Client: The site on the FAD assembly factor SdhE, from Alphaproteobacteria, mixes acidic, basic and oily side chains at close quarters. How should a nanobody meet such a surface?

The target is: MTGNNPQVETEEPIENWRKRLTFRAWHRGTREMDLLMGSFAEKYIGGFDRTDLAFFEEILMNNDPDVYDWISGRKEPSAEISSKVLDLLLAHRFVEGGK

The starting nanobody is: QVQLVESGGGSVQAGGSLRLSCAASGNIRSFVAVGWFRQAPGKEREGVAALFLLLLLTYYADSVKGRFTVSLDNAKNTVYLQMNSLKPEDTALYYCAATDELIDADEIYEEDYDYWGQGTQVTVSA

Here is the predicted structure of the unmutated complex.
């Protein structure tokens, strides 16, 4: 992977990209969406390659009611947003600790 | 039109327990949240507990924390309110309510809930 052309001049360092997306995931604006998206990022983002990060960023560009509807199963996501990262998100489970 | 039906109310002595059920006519997971409200004679209706269905987050009024527990049984399409260590002050008509709009999990406001049951009576004698 890193041997192909990792030094392309215009590419953001992958760890900076991971940090930026993790921040966006934690700052959705409601408690449930912060926890779901933030915990997903904490669990998976370290293993995402650049293709995965691009999929995740695209998901994060959608508004929370739409993302909520996909995760909850109330609506089907469109083929345009479908990805292996969305599949992981839809399967992600979060249980609030301490009860 | 989705309907909510409460059951499990009744009379119990102080210190006792009751479990209320809220059954939905449609898929209960289509709601964002299910809340429990109560109205004692001569008082305003107040929020008691809520279950937020995406992450199963819960919220409780201070007066019931540690004594009441809200939970979901997906297979039965039912939300429960387990009420332990009941006090005469818990005597009220208990309502199940639900909303299908995204709301914050930190509060219980009656105006956020659009679907309401008819209520089930809970009476706690000294």
């Amino acid at each position: 992977m890193t041997g192909n052309n990792p030094q392309v001049e215009t590419e953001e360092p992958i760890e900076n990209w991971r940090k930026r997306l993790t921040f966006r995931a934690w700052h959705r604006g409601t408690r449930e969406m912060d926890l779901l998206m933030g915990s997903f990022a904490e669990k998976y983002i370290g293993g995402f390659d650049r293709t995965d990060l691009a999929f995740f960023e695209e998901i994060l560009m959608n508004n929370d009611p739409d993302v909520y509807d996909w995760i909850s199963g109330r609506k089907e996501p469109s083929a345009e947003i479908s990805s292996k990262v969305l599949d992981l998100l839809l399967a992600h489970r979060f249980v609030e600790g301490g009860k | 039109q989705v309907q909510l039906v409460e059951s499990g109310g009744g009379s119990v002595q102080a210190g006792g327990s009751l479990r209320l059920s809220c059954a939905a006519s449609g898929n209960i997971r289509s709601f964002v949240a299910v809340g429990w409200f109560r109205q004692a004679p001569g008082k305003e209706r107040e929020g008691v507990a809520a279950l937020f269905l995406l992450l199963l987050l819960t919220y409780y009024a201070d007066s019931v924390k540690g004594r009441f527990t809200v939970s979901l049984d997906n297979a039965k399409n039912t939300v429960y309110l387990q009420m332990n260590s009941l006090k005469p002050e818990d005597t009220a008509l208990y309502y199940c309510a639900a909303t299908d709009e995204l709301i914050d999990a930190d509060e219980i406001y009656e105006e956020d809930y659009d679907y309401w049951g008819q209520g089930t009576q809970v009476t706690v004698s000294a």

Consultant: Each edit is made on the template, the best design so far, which stays unless a candidate beats it. All structures and outcomes here are computed predictions, and real binding may differ. Numbering runs sequentially along each chain, not by an antibody scheme.

Client: In the binder's CDR2, Phe52 packs on target Glu32, while Leu54 hydrogen-bonds to Glu32 through its backbone and packs on target Tyr68, Ile71 and Ser72. Is predicted binding less tight after F52N and L54V?

Consultant: Yes, far less tight. No reliable pose emerges. Both edits shrink hydrophobic side chains, which may remove needed packing, but their effects can't be separated.

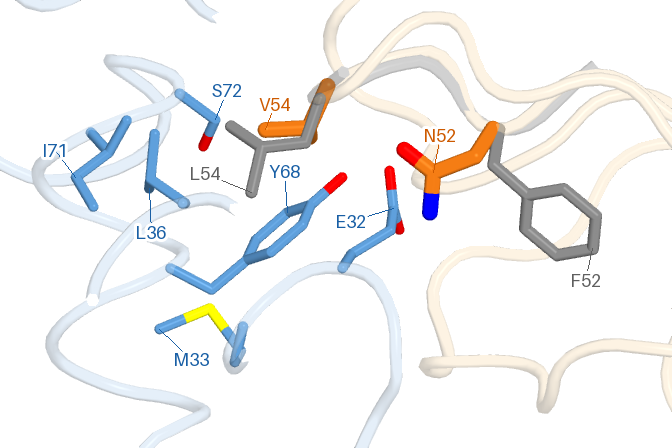
F52N and L54V laid onto the earlier pose near target Glu32 and Tyr68, with old side chains gray, new ones orange and target residues blue. In every panel, a dashed line is a polar contact in that particular model; the description keeps to bonds found in a majority of the models.

Client: Binder Phe52 rests on target Glu32, and CDR3's Asp100 makes a backbone hydrogen bond to target Arg74. Does predicted binding rise after F52E and D100Q?

Consultant: No, it falls. Gln100 keeps that bond. Glu52 hydrogen-bonds to target Tyr68 but sits beside Glu32, which loses its bonds to the backbones of binder Leu54 and Leu55. Repulsion between the acids is a plausible cause.

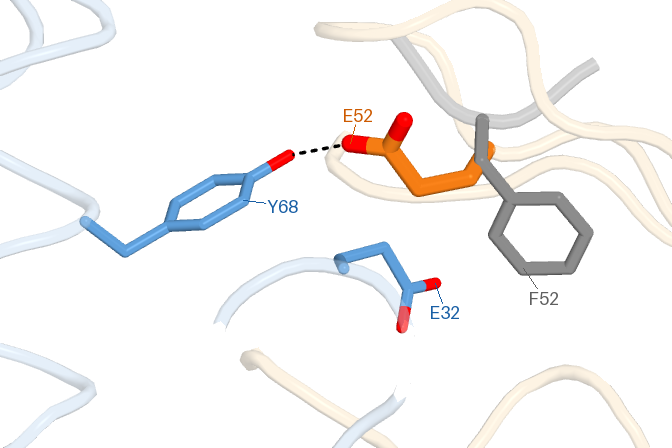
F52E with target Glu32 and Tyr68.

Client: CDR1's Phe31 grazes target Tyr68 and Arg74, and CDR2's Leu57 packs on target Arg31, Glu32, Leu35 and Glu96. Would F31Y with L57T leave predicted binding unaffected?

Consultant: No, it would drop. Binder Tyr31 stays peripheral, while Thr57 keeps only Glu96. Threonine is probably too short to cover this patch.

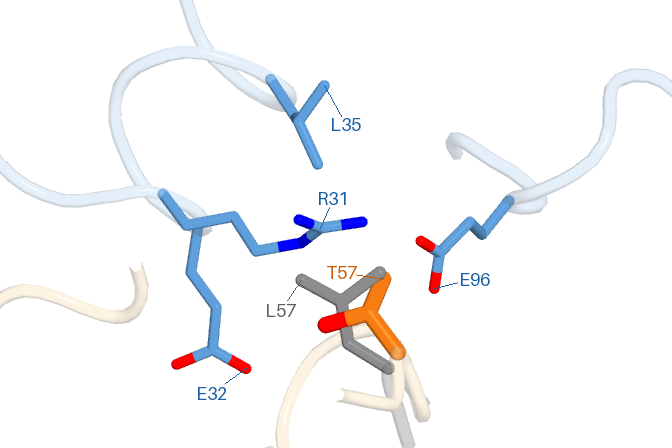
L57T with target Arg31, Glu32, Leu35 and Glu96.

Client: CDR3's Asp104 only brushes target Thr30 and Arg31. Assess whether D104L damages modelled binding.

Consultant: It does; binding is expected to suffer. Leu104 merely skims target Gly29 and Thr30, though binder Tyr59 gains packing on target Arg31. An acid may suit that arginine's neighborhood better.

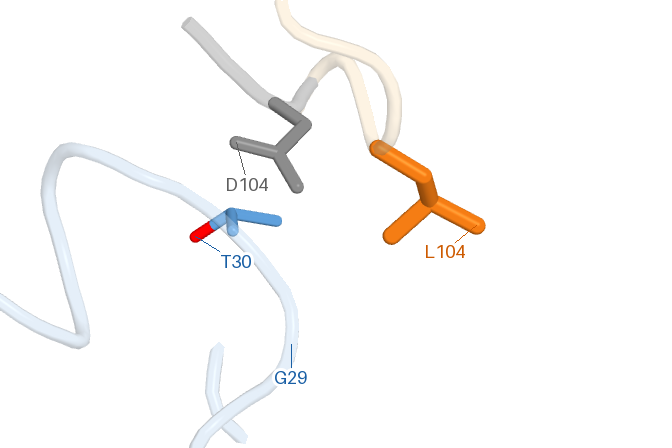
D104L near target Gly29 and Thr30, with the old binder laid onto the new pose.

Client: CDR2's Leu56 has no lasting contact with the target. Is binding expected to be less tight after L56S?

Consultant: No, tighter, so this becomes the template. Ser56 hardly reaches target Glu32, so contacts don't explain the gain. A small polar residue may suit an exposed position.

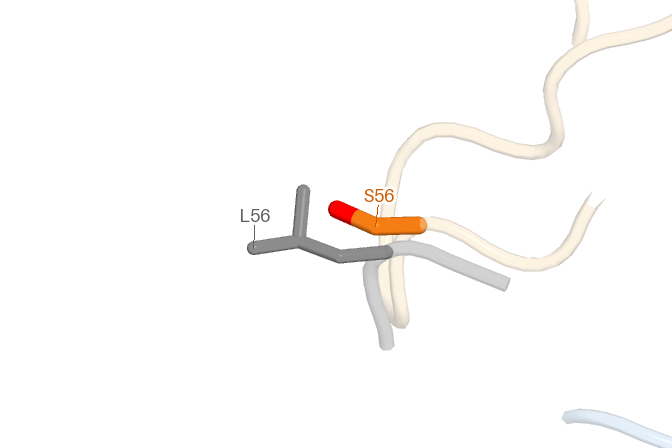
L56S, with no target residue near enough to draw.

Client: CDR3's Leu102 packs on target Met33, Asp64, Pro65 and Tyr68. Determine whether predicted binding rises after L102F.

Consultant: No, it falls. Phe102 keeps those partners and adds target Thr30, so the contacts offer no explanation.

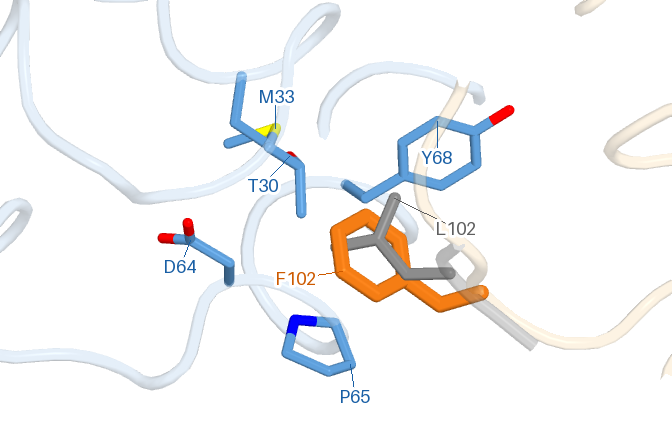
L102F with target Thr30, Met33, Asp64, Pro65 and Tyr68.

Client: CDR1's Val32 packs on target Tyr68. Is it true that V32Y would leave modelled binding unchanged?

Consultant: No, it would drop. Binder Tyr32 adds packing on target Arg74 and a hydrogen bond to target Asp69. However, binder Leu54 trades Ile71 and Ser72 for packing on target Glu32, and binder Asp100 loses its Arg74 bond. The bulky ring seems to displace neighboring loops.

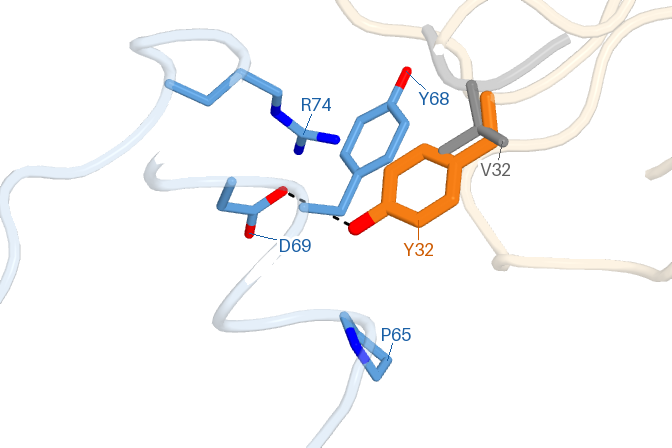
V32Y with target Pro65, Tyr68, Asp69 and Arg74.

Client: Binder Ser56 hardly reaches target Glu32. Does S56T damage predicted binding?

Consultant: It doesn't; the prediction is about level, and serine stays. Thr56 is just as marginal, so its extra methyl apparently has little to do.

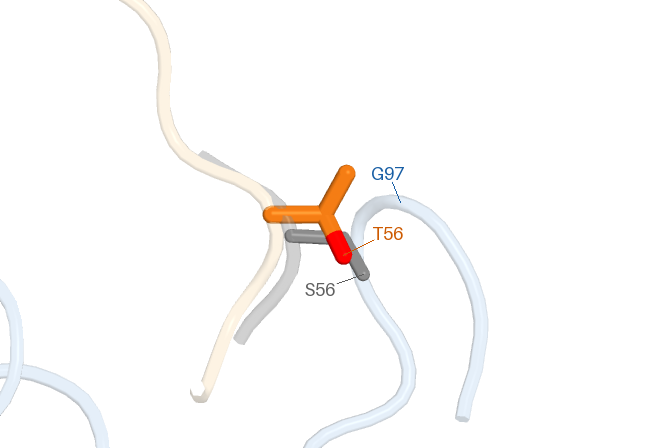
S56T near target Gly97.

Client: Binder Leu54 packs on target Tyr68, Ile71 and Ser72, its backbone bonded to target Glu32. Will modelled binding be less tight after L54T?

Consultant: Yes, less tight. Thr54 packs on and hydrogen-bonds to Tyr68 but loses the other contacts, and binder Leu55 loses its backbone bond to Glu32. Leucine's greasy reach probably helps seat the loop.

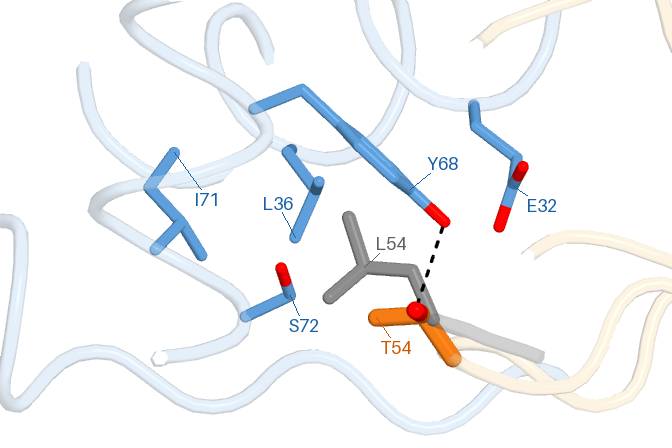
L54T with target Glu32, Tyr68, Ile71 and Ser72.

Client: Binder Leu57 lies on target Arg31, Glu32 and Leu35, and binder Leu102 on target Met33, Asp64, Pro65 and Tyr68. Does predicted binding rise after L57R and L102Y?

Consultant: No, it falls sharply. Arg57 forms salt bridges with target Glu32 and Glu96, and Tyr102 hydrogen-bonds to target Thr30 and Asp64. Yet Arg57 sits near the like-charged Arg31, and binder Leu54 and Leu55 lose their backbone bonds to Glu32. The new polar contacts may not repay that disruption.

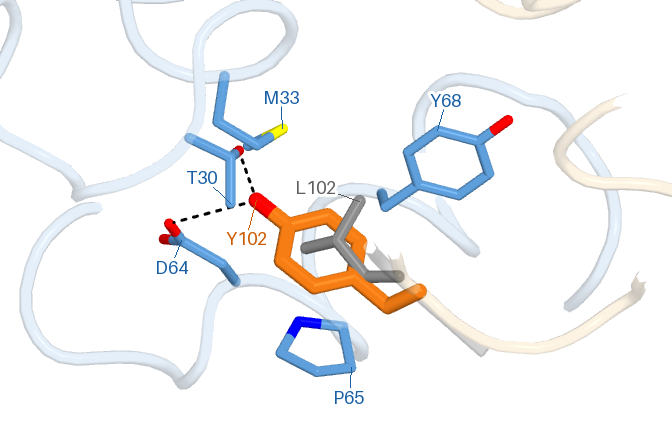
L102Y with target Thr30, Met33, Asp64, Pro65 and Tyr68.

Client: CDR3's Ile103 grazes target Thr30, and in this template Asp104 hydrogen-bonds to target Arg31's backbone. Would I103Y with D104S leave predicted binding unaffected?

Consultant: No, it would drop. Both new residues only brush Thr30, the hydrogen bond goes, and binder Ala105 leaves Arg31. As with D104L, removing the acid may be the cost.

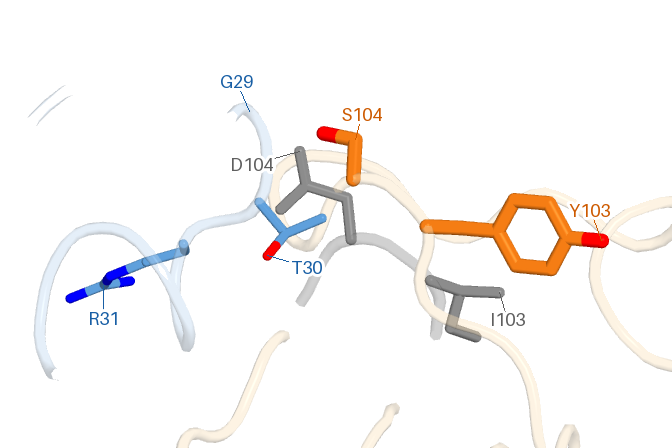
I103Y and D104S with target Gly29, Thr30 and Arg31.

Client: Binder Ser56 skims target Glu32, and Leu57 covers target Arg31, Glu32 and Leu35. Assess whether S56K with L57Y damages modelled binding.

Consultant: It does, and the predicted loss is large. Lys56 finds no stable partner, and Tyr57 keeps only Arg31. Binder Leu54 loses its bond to Glu32, while binder Asp104 and Ala105 let go of Arg31. The ring may fit poorly where leucine lay.

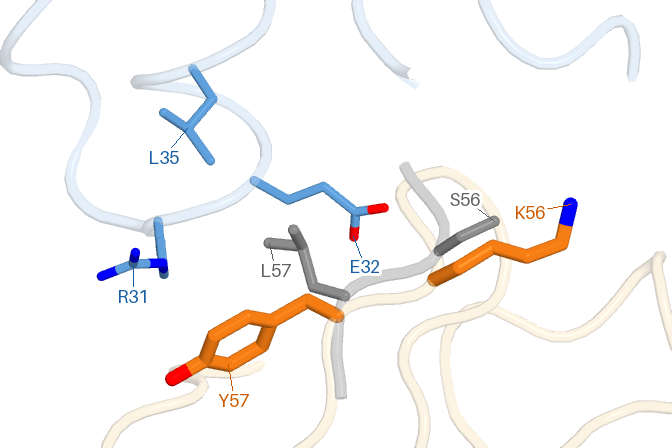
S56K and L57Y with target Arg31, Glu32 and Leu35.

Client: Take binder Leu57 alone, on those same target residues. Is predicted binding less tight after L57K?

Consultant: Yes, far less tight, with no dependable pose. Together with the other replacements here, this suggests that the patch prefers a medium-sized hydrophobic side chain despite its charges.

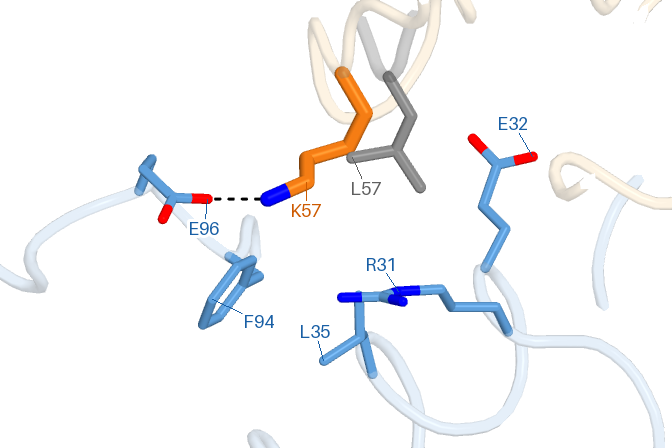
L57K with target Arg31, Glu32, Leu35, Phe94 and Glu96.

Client: Binder Phe52 touches target Glu32. Binder Leu55 bonds to Glu32 through its backbone and packs on it and on target Leu36 and Phe94. Does modelled binding rise after F52K and L55N?

Consultant: No, it falls. Lys52 forms a salt bridge with Glu32, but Asn55 keeps only Phe94. Binder Leu54 gains target Arg93 while losing its Glu32 bond, and binder Asp104 and Ala105 release target Arg31. The charge pair apparently can't offset those losses.

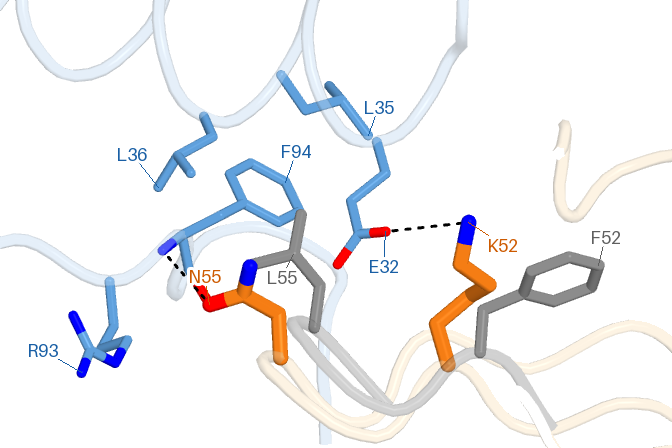
F52K and L55N with target Glu32, Leu35, Leu36, Arg93 and Phe94.

Client: CDR1's Ser30 makes a backbone hydrogen bond to target Arg74, and binder Leu55 meets target Glu32, Leu36 and Phe94. Would S30N with L55T leave predicted binding unaffected?

Consultant: No, it would rise, giving a new template. Asn30 keeps the Arg74 bond. Thr55 retains leucine's contacts, adding a side-chain hydrogen bond to Glu32 and a backbone-to-backbone one with target Glu96, though binder Leu54 and Asp104 lose their hydrogen bonds. Threonine's hydroxyl and methyl plausibly suit this mixed pocket, but neither edit is isolated.

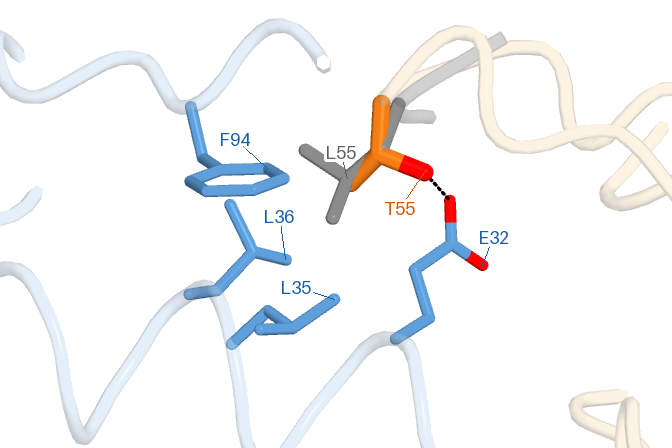
L55T with target Glu32, Leu35, Leu36 and Phe94.

Client: Binder Leu102 now packs on target Met33, Asp64 and Tyr68. Does L102F damage modelled binding in this template?

Consultant: It doesn't; predicted binding improves, and the edit is kept. Phe102 adds target Thr30 and Pro65, binder Val32 gains target Arg74, and binder Asp106 gains target Arg31. The ring has the same partners as when it lost, so its value probably depends on how the neighboring loops sit.

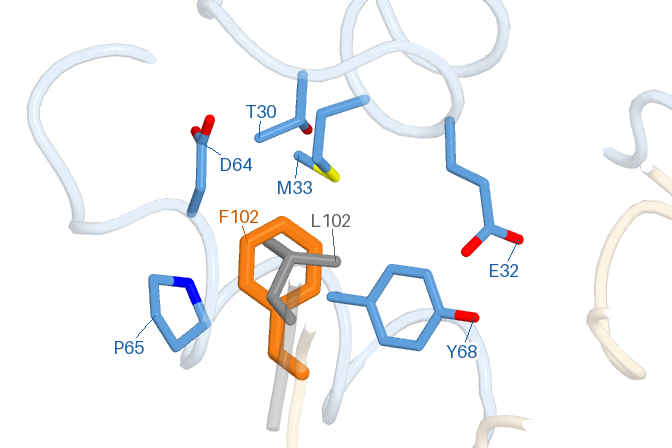
L102F with target Thr30, Met33, Asp64, Pro65 and Tyr68.

Client: Binder Phe52 packs on target Glu32, and CDR3's Ala105 on target Arg31. Is binding expected to be less tight after F52L and A105S?

Consultant: No, tighter, and both edits enter the template. Leu52 still packs on Glu32, while Ser105 just grazes target Thr30. Leucine may offer a better-fitting nonpolar surface, but the contacts don't show which edit helps.

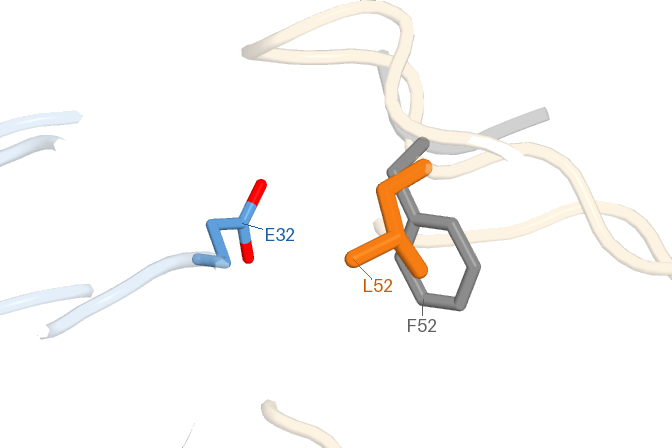
F52L with target Glu32.

Client: Binder Asn30 bonds through its backbone to target Arg74. Determine whether predicted binding rises after N30D.

Consultant: No, it stays about flat, and asparagine remains. Asp30 keeps the bond without forming a salt bridge. A backbone contact probably cares little about the side chain.

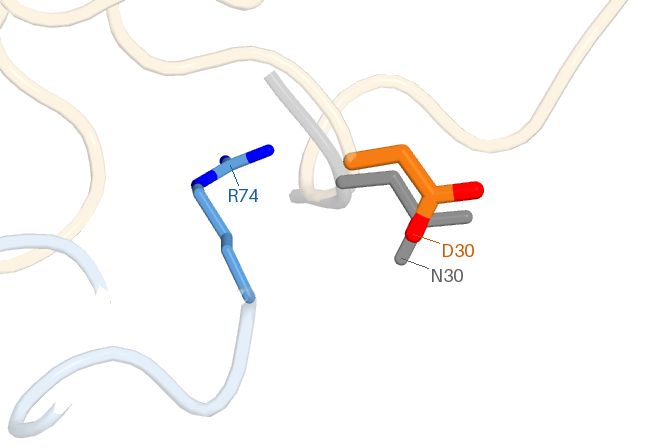
N30D with target Arg74.

Client: Binder Thr55 hydrogen-bonds to target Glu32 and Glu96 and packs on target Leu36 and Phe94, while binder Phe102 covers target Met33, Asp64, Pro65 and Tyr68. Would T55Y with F102I leave modelled binding unaffected?

Consultant: No, it would drop steeply, with no trustworthy pose. Tyrosine may overfill threonine's pocket, and isoleucine may cover less than the ring did; either could be responsible.

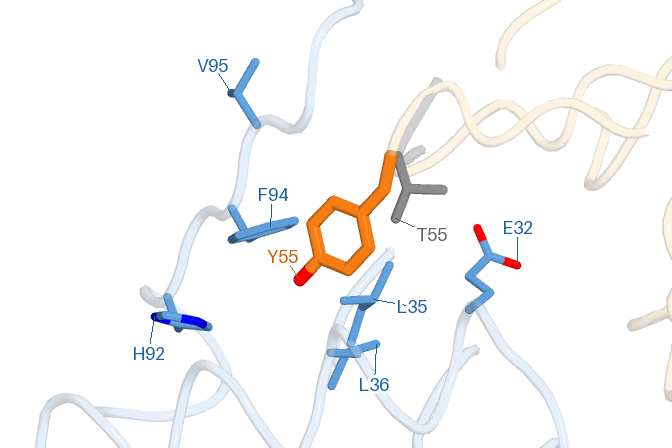
T55Y with target Glu32, Leu35, Leu36, His92, Phe94 and Val95.

Client: Which design is best overall?

Consultant: The one carrying S30N, F52L, L55T, L56S, L102F and A105S. It is predicted to bind far better than the start, with a confidently modelled interface.

Its sequence is: QVQLVESGGGSVQAGGSLRLSCAASGNIRNFVAVGWFRQAPGKEREGVAALLLLTSLTYYADSVKGRFTVSLDNAKNTVYLQMNSLKPEDTALYYCAATDEFIDSDEIYEEDYDYWGQGTQVTVSA

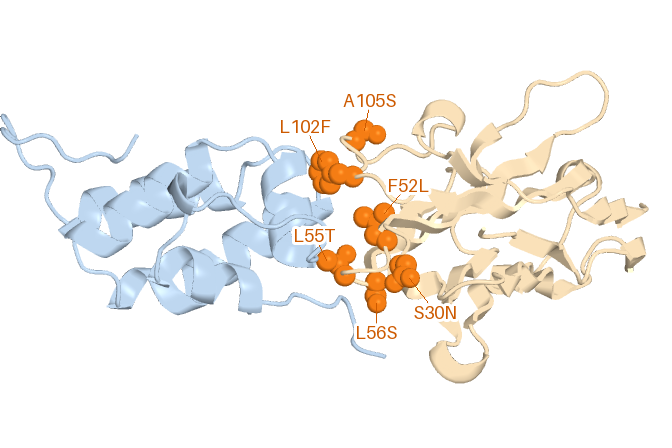
The final complex, with the target pale blue, the binder pale orange and side chains that differ from the start as orange spheres.

Client: What does this target want from a binder?

Consultant: The predictions favor a largely nonpolar CDR2 around target Glu32: leucine at binder position 52, Leu54 against target Tyr68 and Ser72, and Leu57 across target Arg31, Leu35 and Glu96. Binder Thr55 supplies both hydrogen bonds and packing, while position 56 does best small and polar.

In CDR1, they favor a compact Val32 on target Tyr68 and backbone bonds from positions 30 and 31 to target Arg74. In CDR3, position 102 wants a hydrophobe over target Met33, Pro65 and Tyr68, with phenylalanine preferred only in the later template. Binder Asp104 is worth keeping, and Asp106 and CDR2's Thr58 hydrogen-bond to target Arg31.

They disfavor charges at binder positions 52 and 57, shortening Leu54, and tyrosine at 32, 55 or 57, though several of these lessons rest on paired edits. On this surface, a new salt bridge or hydrogen bond is not expected to help if it unseats existing contacts.